Reading a small helical binder against a DUF3168 domain protein

Near the front of the target chain sits an arginine whose positive charge can be met by acidic side chains on a partner. Around it runs a mostly greasy helix, and beside that lies a proline-rich loop with an exposed tyrosine. The target is a DUF3168 domain-containing protein from Microbacteriaceae, and the binder is an 84-residue minibinder. All structures here are modelled, and whether a change strengthens, weakens or keeps binding is likewise a computed verdict, not a measured one.

Target sequence: MRQHTAWLVATIQEIPALATKTFVTVAKYPAPSADVKVLPPYVVIHPTAGADKSDRLDGPAVTQSPRFVVHAVGLNADQAAWAAEAIKDQLLINGRGVIPEIPGERPGQVWYTSPLPIQLDTDVSPALCYHVAECGFSSDPA

Starting binder, the first parent sequence: PSSEERARRRIAEAEIQMDLQEVILNSKSEKERDENFKAAIKELAREYSKDEIRRAAKEFYRRYAAENVNEEMIKAIKRFIEKL

Co-folded model of the target and the binder:
Amino acid sequence: MRQHTAWLVATIQEIPALATKTFVTVAKYPAPSADVKVLPPYVVIHPTAGADKSDRLDGPAVTQSPRFVVHAVGLNADQAAWAAEAIKDQLLINGRGVIPEIPGERPGQVWYTSPLPIQLDTDVSPALCYHVAECGFSSDPA
Amino acid sequence: PSSEERARRRIAEAEIQMDLQEVILNSKSEKERDENFKAAIKELAREYSKDEIRRAAKEFYRRYAAENVNEEMIKAIKRFIEKL
């Protein structure tokens, strides 16, 4: 799972404007410089809880199905849409999912869905816009 | 470099970024941060050689130093490289 998250991070970081603005779980630079805010556009990747390994299951010798929720954040809807489209273009080529390159594994094609319109986050001031996507893939042991 | 080697380098750089951010966010002191860096290196060594980890960390440092976004992030990455 961690290598799968790392692949997604690296893939999004190929987008120059997002290279230092792709985060997992929390969009925060290190403390104590906590007053340095991350300026949009930026991306937050949320691996799903179902992607965690169970001690009762055999580990990487079984097929894994990592899933991610991806928030593309903008100062406005146009910027959020730009970031979302840039991410989509890394994951889908001519509408077809790329096959991740993960050493020692045989992943299938990435699936991608964007079920929601651009959202407004009013818990911050000024409010930010964000796009919600979900993506994932299956990965077999090599 | 081969396609597989390029993929390993990109993944290692991303994993190091993730580990650095987790260590920095979850550590209360520089001593605790240094201890947590050691643990992160141990986990990364299961997948990568020390030279691969060092190369990825240096590329990550260079990227962030060029942006000059946050002095503490830059310092934290530099200390990570020193502890390898």
């Amino acid at each position: 799972m961690r290598q799968h998250t790392a692949w997604l991070v690296a893939t999004i970081q190929e987008i120059p404007a997002l290279a230092t603005k792709t985060f997992v779980t929390v969009a925060k630079y290190p403390a104590p410089s906590a007053d340095v805010k991350v300026l949009p556009p930026y991306v937050v990747i949320h691996p799903t809880a179902g992607a965690d390994k169970s001690d009762r299951l055999d580990g990487p010798a079984v097929t894994q199905s990592p899933r991610f929720v991806v928030h593309a954040v903008g100062l406005n809807a146009d910027q959020a849409a730009w970031a979302a489209e840039a991410i989509k273009d890394q994951l889908l080529i001519n509408g077809r999912g790329v096959i991740p390159e993960i050493p020692g594994e045989r992943p299938g094609q990435v699936w991608y869905t964007s079920p929601l319109p651009i959202q407004l986050d009013t818990d911050v001031s000024p409010a930010l816009c964000y796009h919600v996507a979900e993506c994932g893939f299956s990965s077999d042991p090599a | 470099p081969s396609s597989e080697e390029r993929a390993r380098r990109r993944i290692a750089e991303a994993e190091i970024q993730m580990d650095l951010q987790e260590v920095i966010l979850n550590s209360k002191s520089e001593k605790e941060r240094d201890e947590n860096f050691k643990a992160a290196i141990k986990e990364l060594a299961r997948e990568y050689s020390k030279d691969e980890i060092r190369r990825a960390a240096k590329e990550f440092y260079r990227r962030y130093a060029a942006e000059n976004v946050n002095e503490e992030m830059i310092k934290a990455i530099k200390r990570f490289i020193e502890k390898l």

The arginine is the target's Arg2. In the starting model, binder Asp19 and Glu22 both form salt bridges with it. Binder helix 1 supplies most of the interface: Ile11, Ala14 and Met18 pack on the target helix around Ala6, while Arg10 pairs with target Glu14. Binder helices 3 and 4 reach target Thr20, Tyr29 and the prolines. Each step below tests changes on the parent sequence, which is replaced only when a variant is predicted to bind better.

What happens if polar groups facing the target's Thr20 become greasy? The step combines Y64L and E67I on helix 3 with M73L on helix 4. Tyr64 hydrogen-bonds to the backbone of target Thr20 and packs on Thr20 and Tyr29; Glu67 hydrogen-bonds to Thr20; Met73 packs on Pro30.

Prediction: the triple variant is expected to be a much weaker binder, so the parent sequence stands. The model finds no trustworthy placement for it. Losing two hydrogen-bonding side chains beside a polar threonine may contribute, but the three changes cannot be separated here.

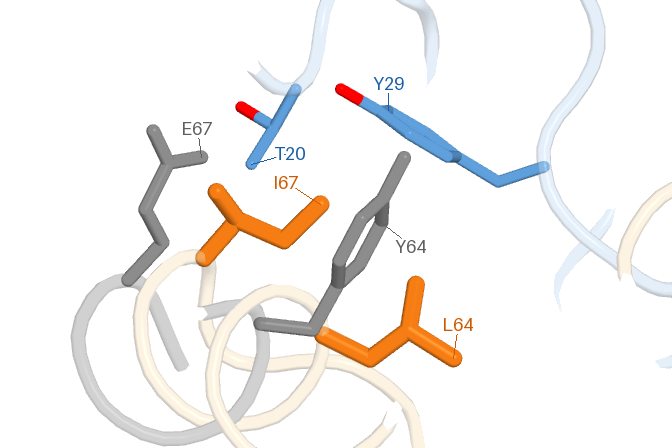
Y64L and E67I near target Thr20 and Tyr29, with the variant laid onto the earlier pose; old side chains are gray, new ones orange and target residues blue. The close-ups each come from a single predicted structure, whose polar contacts are dashed; the text follows the consensus of the predictions, so the two can differ.

Can helix 3 do without its arginine? R63L and A65V are made together. Arg63 hydrogen-bonds to target Gln13 and packs on Ala19 and Thr20; Ala65 has no steady contact with the target.

Prediction: binding is strongly diminished, and the parent sequence is kept. Leu63 still packs on Thr20, but the link to Gln13 is gone, and Tyr64 loses its contacts with Thr20. Leucine cannot replace arginine's polar contact, a plausible part of the cost, though A65V may share the blame.

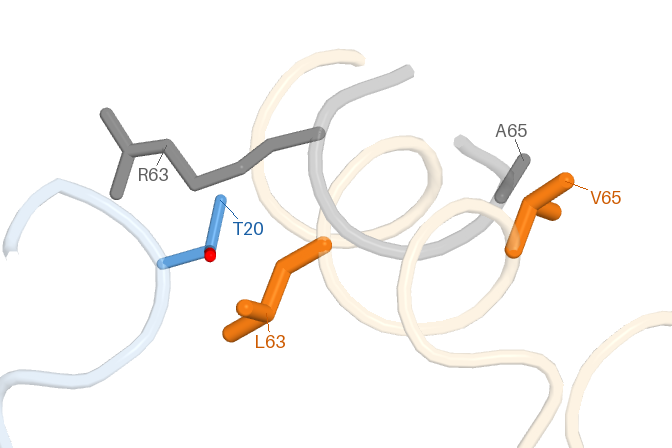
R63L and A65V near target Thr20, with the old binder laid onto the new pose.

How much do the charges on helix 1 matter? This step pairs R10E with D19A. Arg10 forms a salt bridge with target Glu14, and Asp19 forms one with target Arg2.

Prediction: affinity decreases sharply, and the parent sequence is unchanged. No dependable pose emerges. The likely reason is electrostatic: one change sets a negative charge near Glu14, and the other removes a partner from Arg2. Their shares remain unknown.

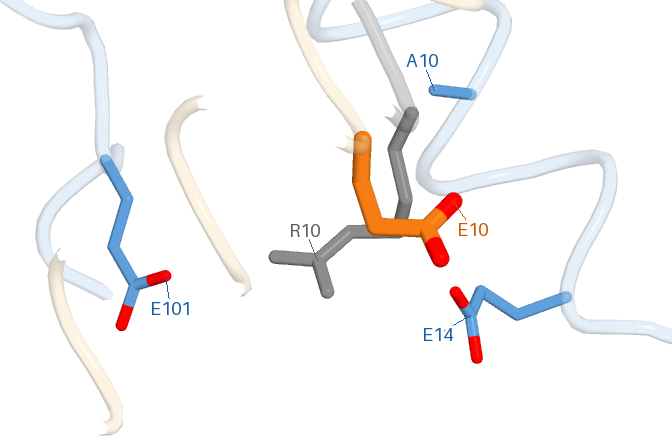
R10E near target Ala10, Glu14 and Glu101, with the variant laid onto the earlier pose.

What if position 10 becomes neutral while its neighbor becomes charged? The changes are R10M and I11D. Arg10 has the same salt bridge with target Glu14, while Ile11 packs on target Gln3, Trp7 and Ile102.

Prediction: a far weaker binder is expected, and the parent sequence remains in place. Again the model cannot settle on a binding pose. An acidic side chain suits a pocket lined by Trp7 and Ile102 poorly, and methionine cannot pair with Glu14; either could contribute.

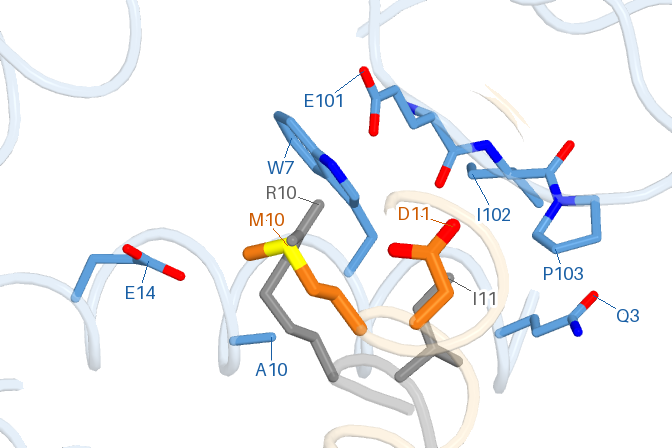
R10M and I11D near target Gln3, Trp7, Ala10, Glu14, Glu101, Ile102 and Pro103, with the variant laid onto the earlier pose.

Could a positive charge replace the helix 3 tyrosine? Y64R is combined with E72A on helix 4. Tyr64 touches Thr20 and Tyr29 of the target, and Glu72 packs on target Pro32.

Prediction: binding is greatly reduced, so neither change is carried forward. The pose is not reliable. Arginine lacks tyrosine's aromatic ring and alanine is much shorter than glutamate, so both contacts may suffer, but the pair does not show which matters more.

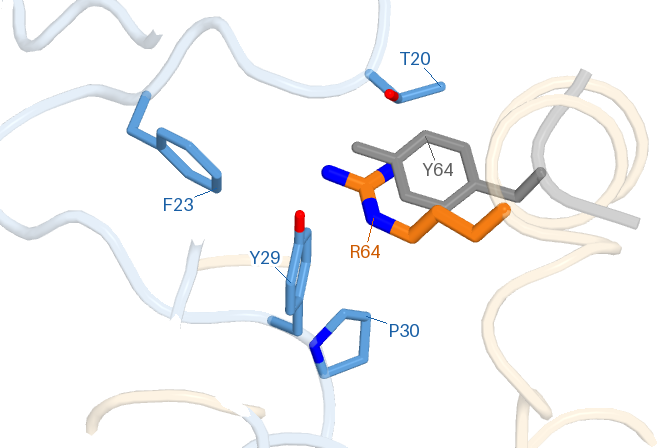
Y64R near target Thr20, Phe23, Tyr29 and Pro30.

What does R63L do without a companion? Arg63 is again the helix 3 residue that hydrogen-bonds to target Gln13 and packs on Ala19 and Thr20.

Prediction: binding is reduced, and the parent sequence keeps its arginine. Leu63 packs on Thr20 and Phe23, but the binder shifts, Tyr64 lets go of Thr20, and Ala14 loses Ala10. With the change isolated, the loss of a long, charged side chain is the probable cause.

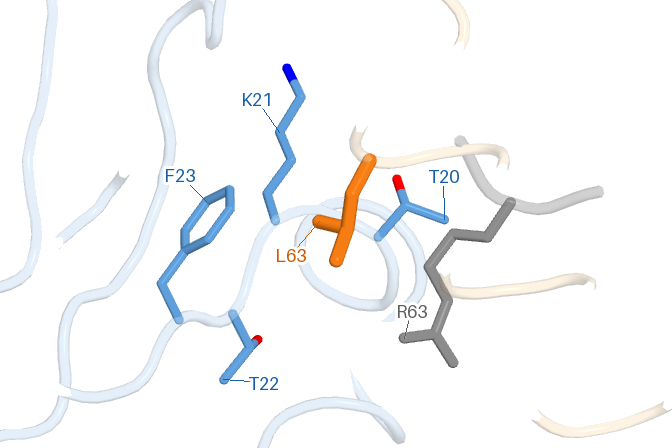
R63L near target Thr20, Lys21, Thr22 and Phe23, with the old binder laid onto the new pose.

Does a greasy residue suit the middle of helix 1? The step joins E15L to V69P, in the loop before helix 4. Glu15 only grazes target Arg2, Gln3 and Ala6; Val69 packs on target Tyr29.

Prediction: the pair is predicted to boost binding, and both changes enter the parent sequence. Leu15 packs on Arg2 and Ala6, a reasonable gain for a nonpolar side chain beside an alanine. Pro69 has no steady contact, and Tyr64 loses its hydrogen bond to the Thr20 backbone, though it still packs there. The benefit belongs to the pair, not provably to either change.

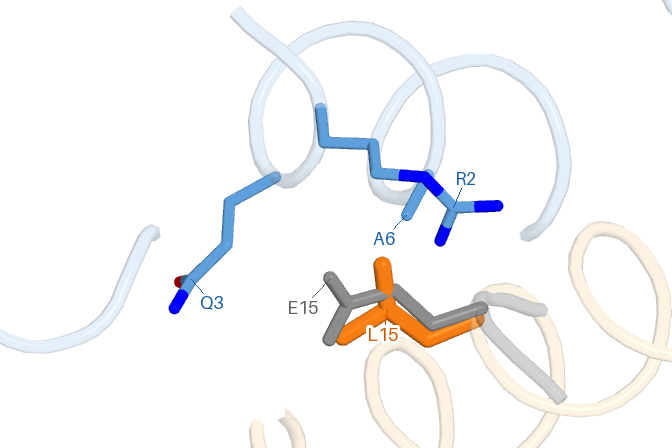
E15L near target Arg2, Gln3 and Ala6.

Can a residue that never touches the target matter? E71K reverses a charge on helix 4, where Glu71 makes no steady contact.

Prediction: predicted affinity falls steeply, and the parent sequence keeps Glu71. Lys71 makes no steady contact either, so the interface does not explain the result.

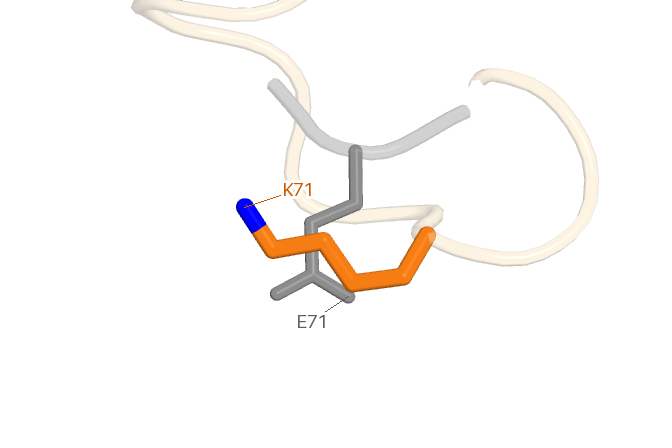
E71K on helix 4, with the old binder laid onto the new pose and no target residue close enough to be drawn.

Is one greasy side chain as good as another against a proline? M73L is tested alone. Met73, on helix 4, packs on target Pro30.

Prediction: the variant is expected to be a much weaker binder, and methionine stays. Leu73 still packs on Pro30, and helix 3 even gains contacts with the target. Elsewhere, Ala14 loses Ala10 and Gln17 loses a hydrogen bond to the Thr22 backbone. These small exchanges do not clearly account for so large a drop.

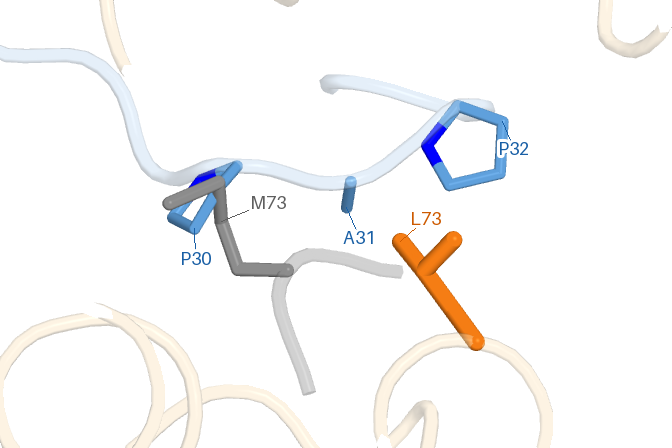
M73L near target Pro30, Ala31 and Pro32, with the old binder laid onto the new pose.

Would an aromatic ring help near the end of helix 1? The change is Q21H. Gln21 lightly brushes target Phe23, Val24, Val26 and Lys28.

Prediction: binding is strongly diminished, so the parent sequence retains glutamine. Yet His21 packs on Phe23 and Pro30 and hydrogen-bonds to the Lys28 backbone. Gln17 loses its hydrogen bonds to Gln13 and the Thr22 backbone, and Ala14 loses Val9. Perhaps the new contacts come at the expense of the rest of helix 1.

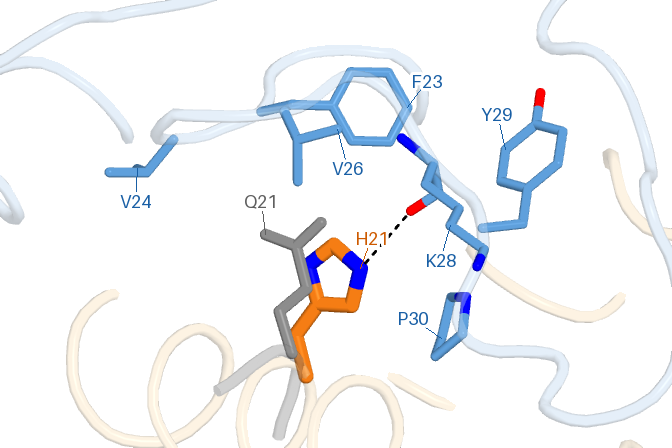
Q21H near target Phe23, Val24, Val26, Lys28, Tyr29 and Pro30.

Can a larger aromatic residue take over from Tyr64? Y64W is made alone on helix 3, where Tyr64 packs on target Thr20.

Prediction: much poorer binding is expected, and tyrosine remains in the parent sequence. Trp64 packs on Pro30 instead of Thr20, and the whole pose moves. Tryptophan's extra bulk may push the binder out of its earlier position.

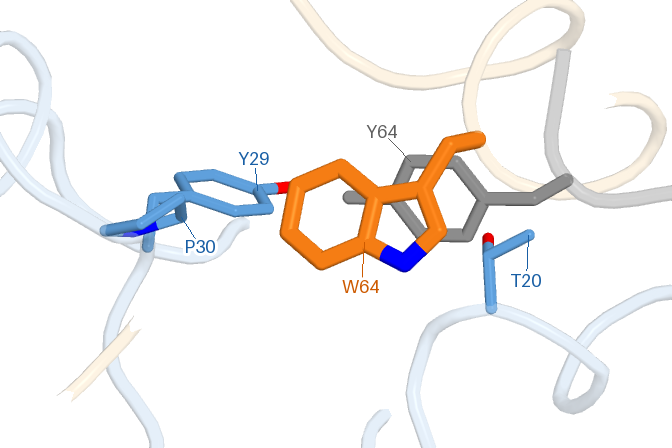
Y64W near target Thr20, Tyr29 and Pro30.

What if this patch is trimmed and made greasier? The changes are Y48M in a loop, with Y64A and E67L on helix 3. Tyr48 barely meets target Gln3 and Pro103; Tyr64 and Glu67 both pack on Thr20.

Prediction: binding is far weaker, and the parent sequence is left alone. The model gives no reliable pose. Alanine is too small to replace tyrosine's packing, which may matter, but three changes are entangled.

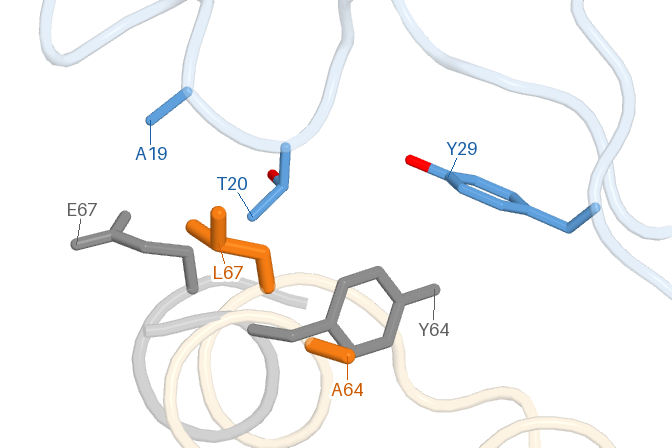
Y64A and E67L near target Ala19, Thr20 and Tyr29, with the variant laid onto the earlier pose.

What can the start of helix 1 offer an acidic residue? S3R replaces a small polar side chain that only lightly touches target Glu101.

Prediction: predicted binding is improved, and arginine joins the parent sequence. Arg3 packs on Glu101 and forms a salt bridge with it. Opposite charges meeting is the likely reason, even though Ala14 gives up contacts with Val9 and Ala10.

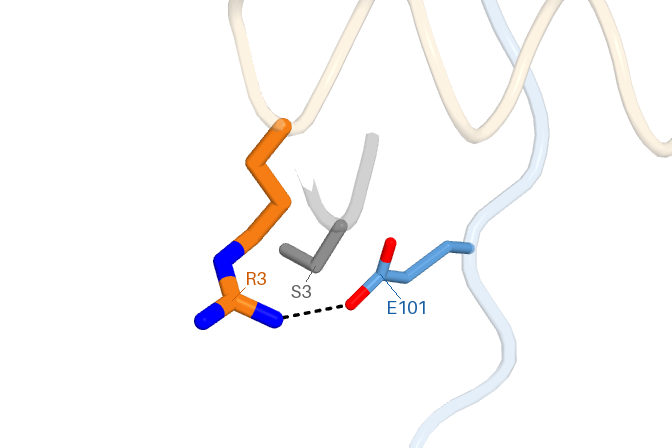
S3R near target Glu101.

Is there room for a bigger ring at the far end of helix 1? L25F is the change. Leu25 packs on target Phe23, Lys28, Tyr29 and Pro30, and its backbone hydrogen-bonds to Lys28.

Prediction: affinity decreases severely, so leucine is kept. No credible pose is found. Phenylalanine is bulkier and may not fit where leucine did, but without a reliable pose this stays tentative.

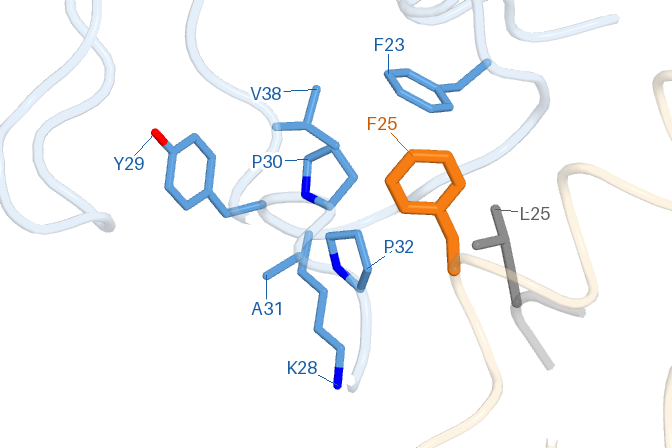
L25F near target Phe23, Lys28, Tyr29, Pro30, Ala31, Pro32 and Val38.

Can target Gln13 be given a better partner? Q17V on helix 1 is joined by K58E and F60Q on helix 3. Gln17 barely reaches Gln13; Lys58 and Phe60 have no steady contact.

Prediction: a stronger binder is expected, and all three changes pass into the parent sequence. Gln60 hydrogen-bonds to Gln13, a natural match between two polar side chains. Val17 only skims Gln13 and Thr22, and Glu58 touches nothing steadily. The new hydrogen bond may help, but the gain belongs to the trio.

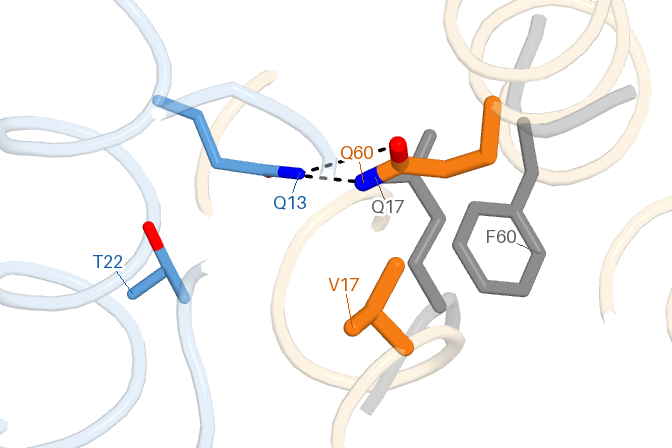
Q17V and F60Q near target Gln13 and Thr22.

Can helix 1 trade polar groups for larger or greasier ones? D19Y and Q21I are combined with N68Q in a loop. Asp19 forms a salt bridge with target Arg2; Gln21 hydrogen-bonds to the backbones of Thr22 and Val24 and packs on Phe23; Asn68 makes no steady contact.

Prediction: binding is heavily reduced, and the parent sequence keeps all three original residues. None of the replacements makes a steady contact. Neither tyrosine nor isoleucine carries the charge that paired with Arg2, a likely part of the loss, though the changes are not separated.

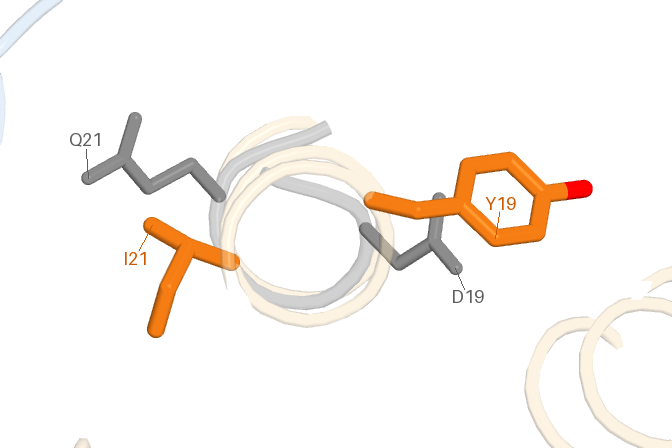
D19Y and Q21I on helix 1, with the old binder laid onto the new pose and no target residue close enough to be drawn.

Will a shorter polar residue serve at position 63? R63N is tested alone. In the parent sequence, Arg63 packs on target Ala19.

Prediction: the variant is predicted to bind far less well, so arginine stays. Asn63 barely reaches Thr20, and Gln21 loses its contacts with Phe23 and the Thr22 backbone. Asparagine is shorter and uncharged, which probably costs it the role arginine fills.

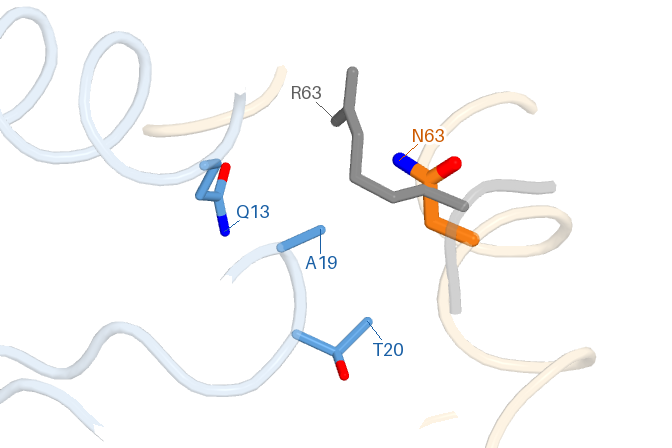
R63N near target Gln13, Ala19 and Thr20.

The overall best design is therefore the parent sequence carrying S3R, E15L, Q17V, K58E, F60Q and V69P. It is predicted to bind far better than the starting binder, through a confidently modelled interface.

Final binder: PSREERARRRIAEALIVMDLQEVILNSKSEKERDENFKAAIKELAREYSKDEIRRAAEEQYRRYAAENPNEEMIKAIKRFIEKL

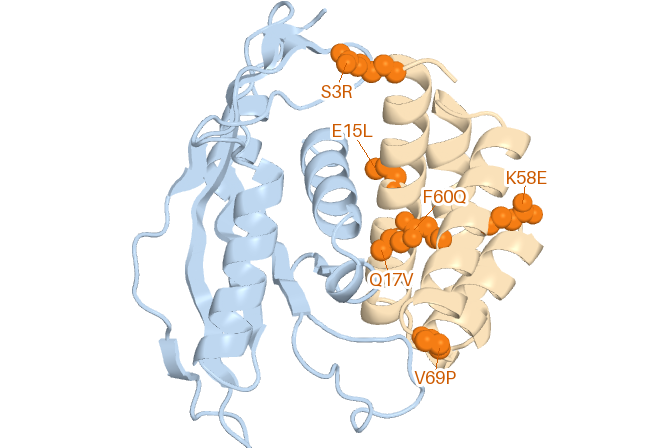
The whole final complex, with the target pale blue, the binder pale orange, and side chains that differ from the start shown as orange spheres.

What does this target want from a binder? The predictions favor a first helix that is greasy in the middle and charged where the target is charged. Ile11, Ala14, Leu15 and Met18 cover the target helix around Ala6. Arg3 answers Glu101, Arg10 answers Glu14, and Asp19 with Glu22 answers Arg2. Reversing or removing these charges accompanies large predicted losses, though always in combination with other changes.

Farther along, the predictions favor glutamine at 21, which reaches the backbones of Thr22 and Val24, and leucine at 25 rather than a larger ring. On helix 3, arginine at 63 outperforms both leucine and asparagine. Tyrosine at 64 is favored over tryptophan; leucine, arginine and alanine also fare badly there, but only alongside other changes. Gln60 offers Gln13 a polar partner, with its own contribution unproven.

On helix 4, methionine at 73 is favored against Pro30, and Glu71 is best left alone, although contacts explain neither preference well. The broader caution is that a new contact is no guarantee: Q21H gains several and is still predicted to bind much worse. Changes are better judged by whether the whole interface holds together.